Interviewer: What is the target, and where does the binder sit?

Designer: It is a protein from Pseudomonadota, annotated as a calcium/calmodulin dependent protein kinase II association domain. The site spans a helix, nearby strands and loops, and mixes aromatic and charged side chains. Every structure and outcome here is a computed prediction, with no laboratory measurement behind it.

Interviewer: The target sequence is: MKRNLAERAQQLQGPRYRGARSTLVNWTEAVAAGQIEGILKLYAPDAVLVPTLSNEIVFSEDDRRRYFEFFLSDGVPSCEIKRDEVRIDQQNSTVLIGGIYCFVFPRKSGVEKVPARFLFTFEEFGTRWLITGHHSSRCV

The starting nanobody, numbered sequentially along its chain, is: EVQLVESGGGLVQAGGSLRLFCAASGFTFNDYAMAWLRQAPGKRREWVALISYDGRTNYADSVKDRFTISRDNAKNTVSLQMNSLKPEDTAIYFCARLLGGFLILWGQGTQVTVSS

Predicted complex (target, then binder):
Amino acid sequence: MKRNLAERAQQLQGPRYRGARSTLVNWTEAVAAGQIEGILKLYAPDAVLVPTLSNEIVFSEDDRRRYFEFFLSDGVPSCEIKRDEVRIDQQNSTVLIGGIYCFVFPRKSGVEKVPARFLFTFEEFGTRWLITGHHSSRCV
Amino acid sequence: EVQLVESGGGLVQAGGSLRLFCAASGFTFNDYAMAWLRQAPGKRREWVALISYDGRTNYADSVKDRFTISRDNAKNTVSLQMNSLKPEDTAIYFCARLLGGFLILWGQGTQVTVSS
Repeated sequence: MKRNLAERAQQLQGPRYRGARSTLVNWTEAVAAGQIEGILKLYAPDAVLVPTLSNEIVFSEDDRRRYFEFFLSDGVPSCEIKRDEVRIDQQNSTVLIGGIYCFVFPRKSGVEKVPARFLFTFEEFGTRWLITGHHSSRCV
Repeated sequence: EVQLVESGGGLVQAGGSLRLFCAASGFTFNDYAMAWLRQAPGKRREWVALISYDGRTNYADSVKDRFTISRDNAKNTVSLQMNSLKPEDTAIYFCARLLGGFLILWGQGTQVTVSS
């Protein structure tokens, strides 16, 4: 099903988009601040994280905590969204944002950049939009 | 050529010890975090121990207090001292270069077998 440009433009100005986008921005800020608890609170309790380091699907909060502790152990990077595309499902109040982000890690001799593909899904829980799905894989 | 070469694996009885070594070449070793990963037959690869470029360490809960990761930046080596080994530690152990939890480079691995 295709949506016309005017209808899509209205959706990108609506509360679903703003809610999901705000959570994505908060996620990038929490990562850049090195705040494990700040990152974890953005995920729904049953959120699914599929990282590239192992074949393991990360489902529990404890597993997500260990993943981000590991992720941040090599320094605290900044995270820039380079490109993204958005799909909004108004009937079920869900939003999907997929794209490329780039992590920039400080090194003694400058910076090292890791561009990666991402896919996030978001759902509304009361007054907050939480991440319900997340995949991250390095661009080669 | 960038390479990671693991050694020191073998057969050991439960409760015993082994020390694994990883020789790195072809990149600026001092700039990178290094890790040991392992993979048992039919299981997924899991991380075991991590050492940052400046020497800070982190361990999986299953090996904490039994394994010690260390690095020698002068020799471009990473080591894993494994004590109080259990049959559950049986796996192929891989040395890896990481960045932000992303697996960048890994070796061919060395087999560790712990008999009961």

How do they meet?

Designer: The binder's Trp47, Leu50 and Leu98 gather around the target's helical Phe70. In CDR3, Leu99 lies against the target's Phe105, Glu112 and Val114, while Phe102 reaches target residues including Phe71, Val114 and Arg138.

Interviewer: The first step is G100T/F102P, in CDR3. What happens?

Designer: The modelled interface deteriorates, and the starting design stays. The binder's Gly100 only grazes the target's Phe71, Asp74 and Phe105, whereas Phe102 makes broad contact. The variant has no reliable placement. Proline removes the aromatic ring and restricts the backbone, and threonine adds a branch, so either could be responsible.

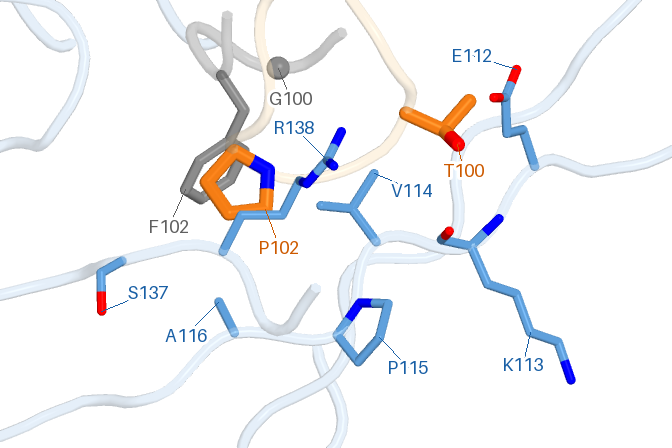
G100T/F102P laid onto the earlier pose near target Val114, Ala116 and Arg138, with old side chains gray, new ones orange and target residues blue. Dashes in these pictures mark polar contacts in a single prediction; some don't hold up in repeat predictions, and the text doesn't count them.

Interviewer: And R97H/G100Q?

Designer: Predicted affinity falls, so neither is kept. The binder's Arg97 just brushes the target's Glu112, and histidine would largely give up its charge. Glutamine may need more room than position 100 offers, but the pose is too uncertain to tell.

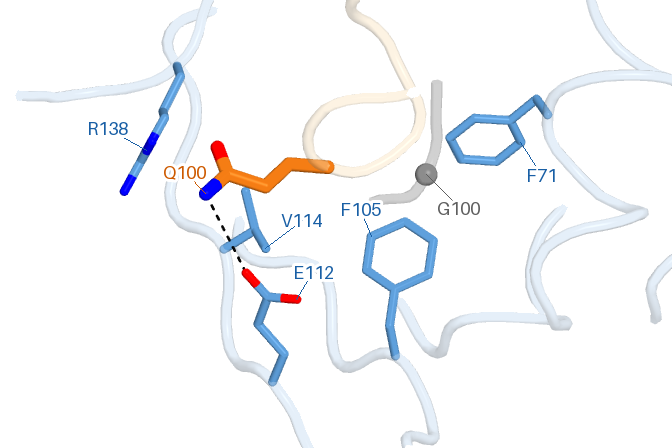
G100Q near target Phe71, Phe105 and Val114.

Interviewer: What about G100I/F102Y?

Designer: This pair is dropped, as the modelled interface deteriorates. Isoleucine adds branched bulk, and tyrosine adds a hydroxyl to a ring in largely hydrophobic surroundings. Without a dependable pose, both are only possible causes.

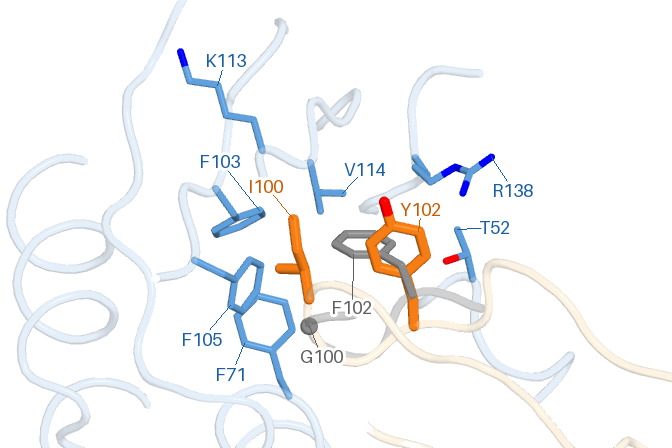
G100I/F102Y laid onto the earlier pose near target Phe71, Phe105 and Val114.

Interviewer: How does Y53F/G100N fare?

Designer: Predicted affinity falls, with no trustworthy pose, and the starting design remains. Tyr53, in the binder's CDR2, only skims the target's Asp74 and Arg107. Every variant yet has enlarged Gly100, which suggests limited space there, though never in isolation.

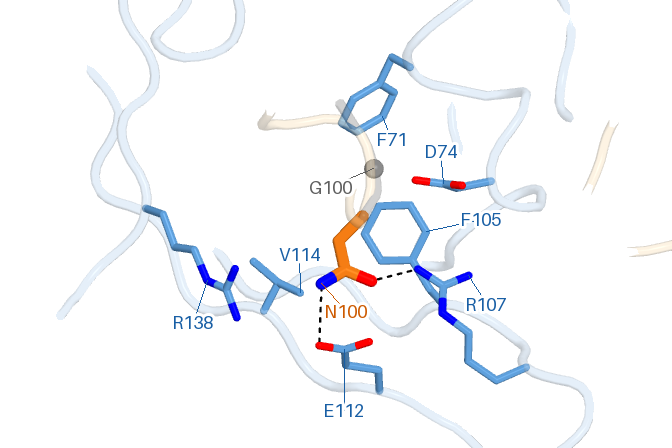
G100N near target Phe71, Asp74 and Phe105.

Interviewer: What does Y53T do alone?

Designer: The modelled interface improves, making this the best design so far. In place of tyrosine's glancing contacts, the binder's Thr53 hydrogen-bonds to the backbone of the target's Ser73, perhaps because CDR2 can settle closer. The binder's Ala33 also gains contact with the target's Phe70, although its Asp61 loses a salt bridge to the target's Arg66.

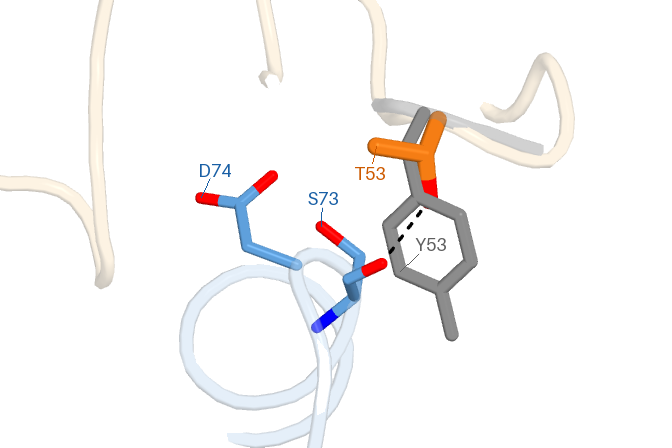
Y53T beside target Ser73 and Asp74, with the old binder laid onto the new pose.

Interviewer: On that background, F102E/L103F in CDR3?

Designer: Predicted affinity rises, and both carry forward. The binder's Glu102 trades phenylalanine's broad packing for a hydrogen bond to the target's Thr52 and a salt bridge with its Arg138, partners well suited to a carboxylate. Binder position 103 loses a backbone hydrogen bond to that arginine, but its new ring meets the target's Phe70. The pose also shifts, adding CDR1 contacts with the target's Arg107 and Lys108 while losing some with Asp74, so credit cannot be divided.

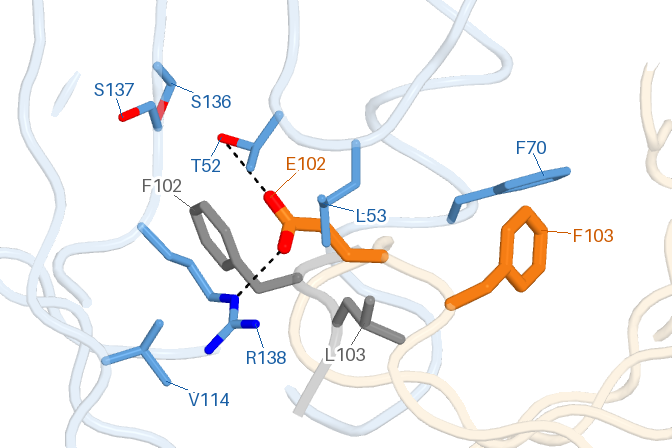
F102E/L103F near target Thr52, Phe70 and Arg138.

Interviewer: What follows from L50I/E102D?

Designer: The modelled interface deteriorates sharply, and both are discarded. No credible pose emerges. Aspartate keeps the charge but may be too short to reach the target's Thr52 and Arg138, while isoleucine's earlier branch may disturb the contact that CDR2's Leu50 makes with the target's Phe70.

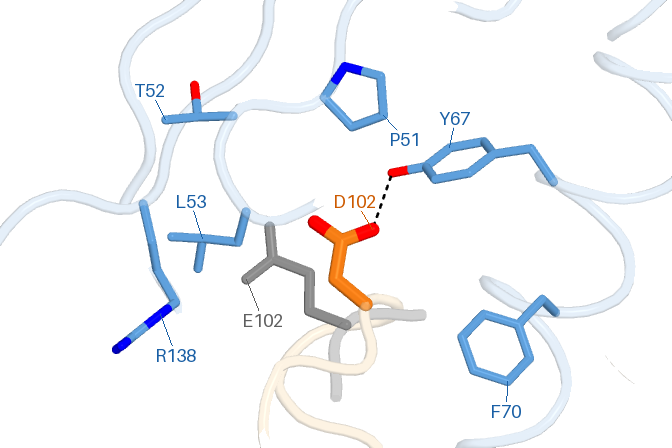
E102D near target Thr52 and Arg138.

Interviewer: And T53R/N58Y, both in CDR2?

Designer: Predicted affinity rises, giving a new best design so far. The binder's Arg53 keeps the backbone-to-backbone hydrogen bond with the target's Ser73 and the contact with Asp74. It also reaches Gly75 and bonds to the backbone of Pro106, despite the like charge of the target's Arg107 nearby. The binder's Tyr58 gives up asparagine's hydrogen bond to the target's Glu69 and rests against both Glu69 and Phe70. The larger side chains plausibly cover more surface.

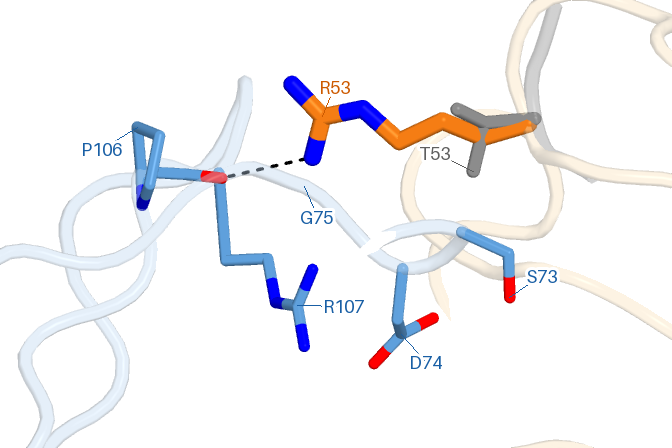
T53R beside target Ser73, Asp74, Gly75, Pro106 and Arg107.

Interviewer: What about Y32W/S52Y/E102Y, across all three CDRs?

Designer: Predicted affinity falls steeply, and none is retained. The binder's Tyr32 hydrogen-bonds to the target's Glu112, its small Ser52 sits against the target's Ser73, and its Glu102 pairs with the target's Arg138. Larger aromatics could crowd these spots, and the salt bridge becomes impossible, but the variant cannot be placed reliably.

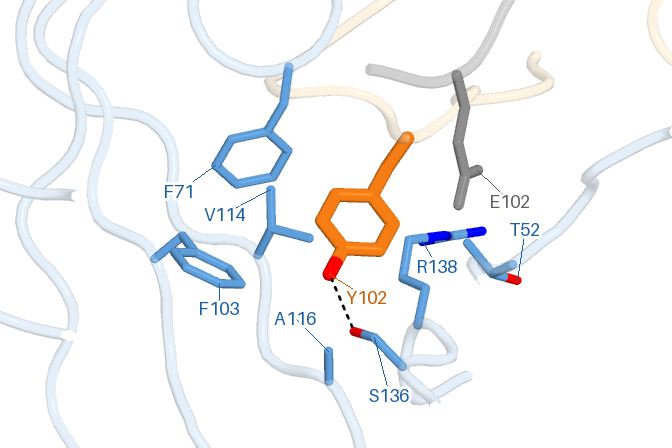
E102Y near target Thr52, Phe71 and Arg138.

Interviewer: And L99G by itself?

Designer: The modelled interface deteriorates greatly, so leucine stays. The binder's Leu99 nestles against the target's Glu112, Val114 and Arg138, whereas glycine makes only faint contact with Asp74 and Arg138. The loss probably reflects missing packing, perhaps with a looser CDR3.

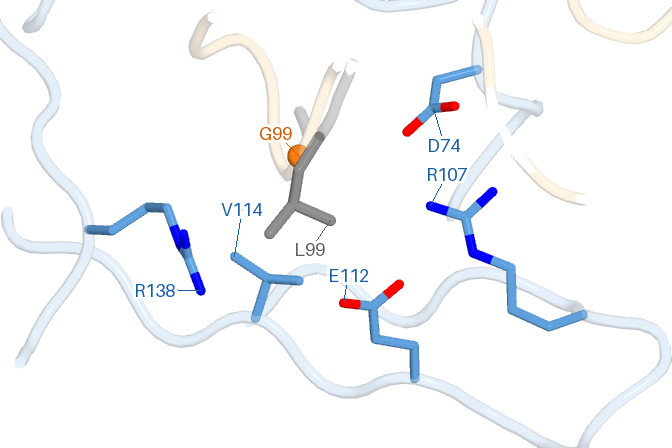
L99G near target Glu112, Val114 and Arg138.

Interviewer: How does L98H/G100A/I104D fare, all in CDR3?

Designer: The modelled interface improves, and this becomes the best design so far. The binder's His98 keeps leucine's contact with the target's Phe70, adds Phe71 and hydrogen-bonds to Asp74. Ala100 fits against the target's Phe71 and Phe105, which glycine only grazed, and its backbone bonds to Asp74. Asp104 turns a marginal contact with the target's Arg138 into a salt bridge. In CDR1, Asp31 gains a salt bridge with the target's Arg107 but leaves Lys108. Any of these replacements could contribute.

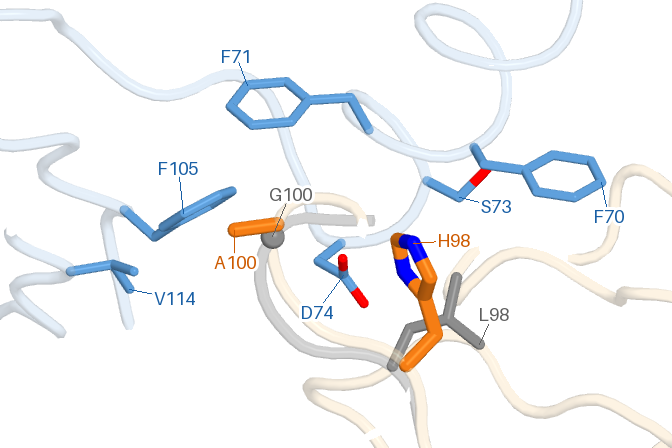
L98H/G100A near target Phe70, Phe71, Asp74 and Phe105.

Interviewer: What does Y58K/Y59Q/E102H do?

Designer: There is a large fall in predicted affinity, so they are set aside. The binder's Lys58 forms a salt bridge with the target's Glu69 but loses tyrosine's packing against Glu69 and Phe70. Gln59 loses a faint contact with the target's Arg66. His102 touches the target's Leu53, Ser137 and Arg138, without glutamate's hydrogen bonds to Thr52 and the Arg138 backbone. The new salt bridge apparently cannot compensate.

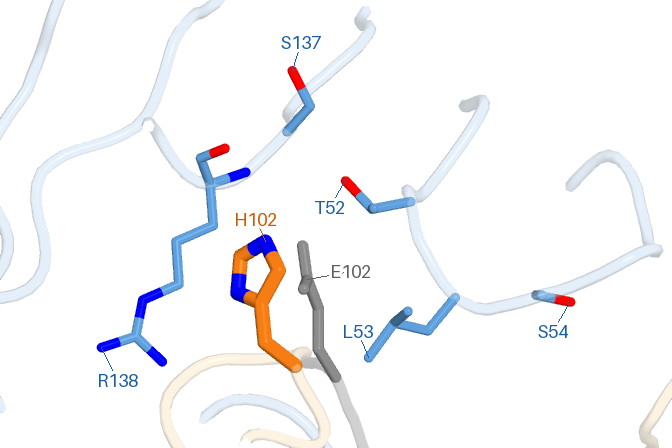
E102H near target Thr52, Leu53, Ser137 and Arg138.

Interviewer: And L50Y/R53K in CDR2?

Designer: The modelled interface deteriorates markedly, and neither is kept. The binder's Tyr50 still meets the target's Phe70, adding a hydrogen bond to its backbone and contact with Ser73. Lys53 has much the same contacts as arginine. These contacts do not explain the loss.

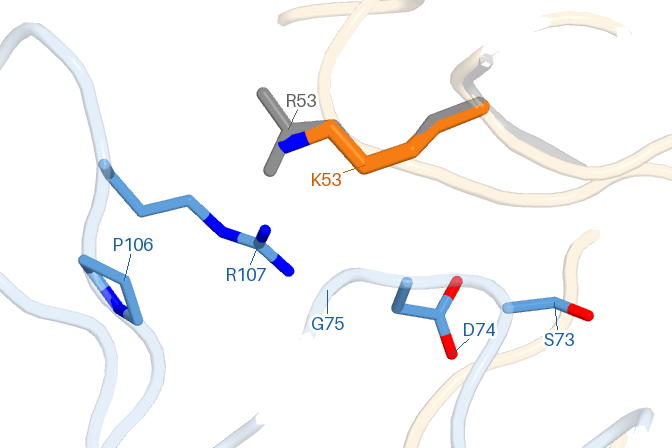
R53K beside target Ser73, Asp74 and Arg107.

Interviewer: What about R53K/H98E/D104M?

Designer: Predicted affinity falls a long way, leaving the best design so far unchanged. The binder's Lys53 keeps its contacts and adds a bond to the backbone of the target's Asp74. But Glu98 loses histidine's aromatic contacts and hydrogen bond, and puts a negative charge beside that aspartate. Met104 cannot form the salt bridge with the target's Arg138, and the binder's Ala100 and Asp31 lose their backbone bond and salt bridge, respectively. Repulsion and lost pairing are likely causes.

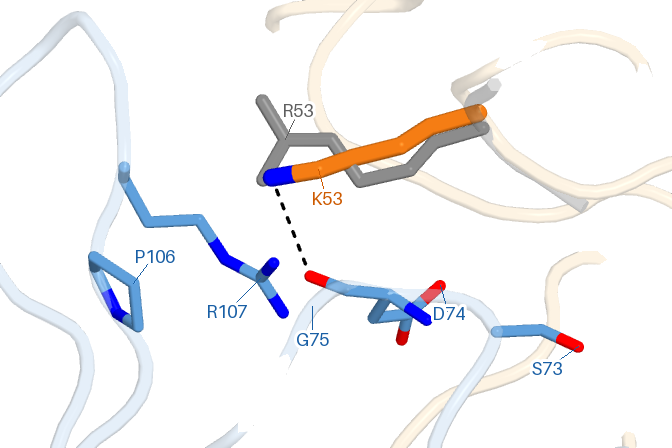
R53K near target Ser73, Asp74 and Gly75.

Interviewer: And Y59F/A100S?

Designer: The modelled interface deteriorates, so both are dropped. The binder's Phe59 loses tyrosine's slight contact with the target's Arg66. Ser100 keeps the backbone bond to the target's Asp74 and contact with Phe105, but exchanges Phe71 for Val114. A hydroxyl may suit this hydrophobic spot less well than alanine's methyl, though the two replacements are not separated.

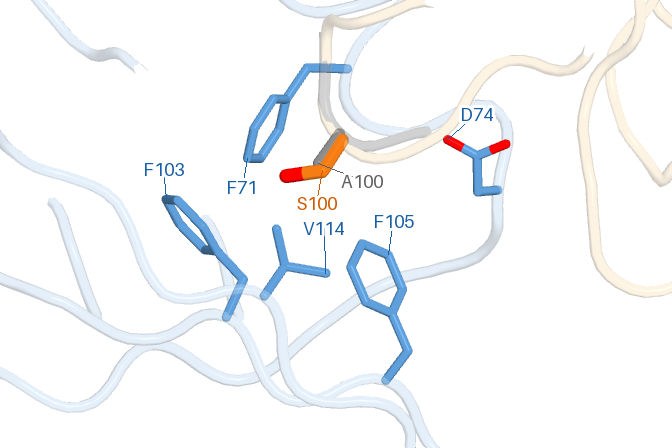
A100S near target Phe71, Asp74, Phe105 and Val114.

Interviewer: Which design is best overall?

Designer: The one from step eleven, carrying Y53R/N58Y/L98H/G100A/F102E/L103F/I104D. Its predicted affinity is far above the start, and its interface is modelled with confidence.

Its sequence is: EVQLVESGGGLVQAGGSLRLFCAASGFTFNDYAMAWLRQAPGKRREWVALISRDGRTYYADSVKDRFTISRDNAKNTVSLQMNSLKPEDTAIYFCARHLAGEFDLWGQGTQVTVSS

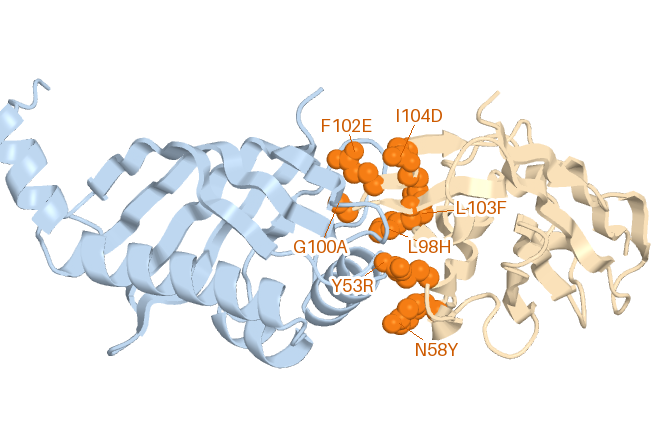
The whole final complex, with the target pale blue, the binder pale orange and side chains that differ from the start as orange spheres.

Interviewer: What does this target want from a binder?

Designer: The predictions favor hydrophobic and aromatic cover for the target's Phe70, from the binder's Trp47, Leu50, Tyr58 and His98. They favor leucine at binder position 99, against the target's Phe105 and Val114, and a small nonpolar alanine at 100, against Phe71 and Phe105.

Around that core they favor matched polar partners. The target's Asp74 takes hydrogen bonds from the binder's His98 and the backbones of Ala33 and Ala100, while its Ser73 bonds to the backbone of the binder's Arg53. Acidic binder residues suit the target's arginines: Glu102 and Asp104 at Arg138, and Asp31 at Arg107.

The clearest thing to avoid is stripping the side chain from binder position 99. The predictions also disfavor bulky or polar residues at 100, an acid at 98, and replacing Leu50 or Glu102, although that evidence comes from combined replacements.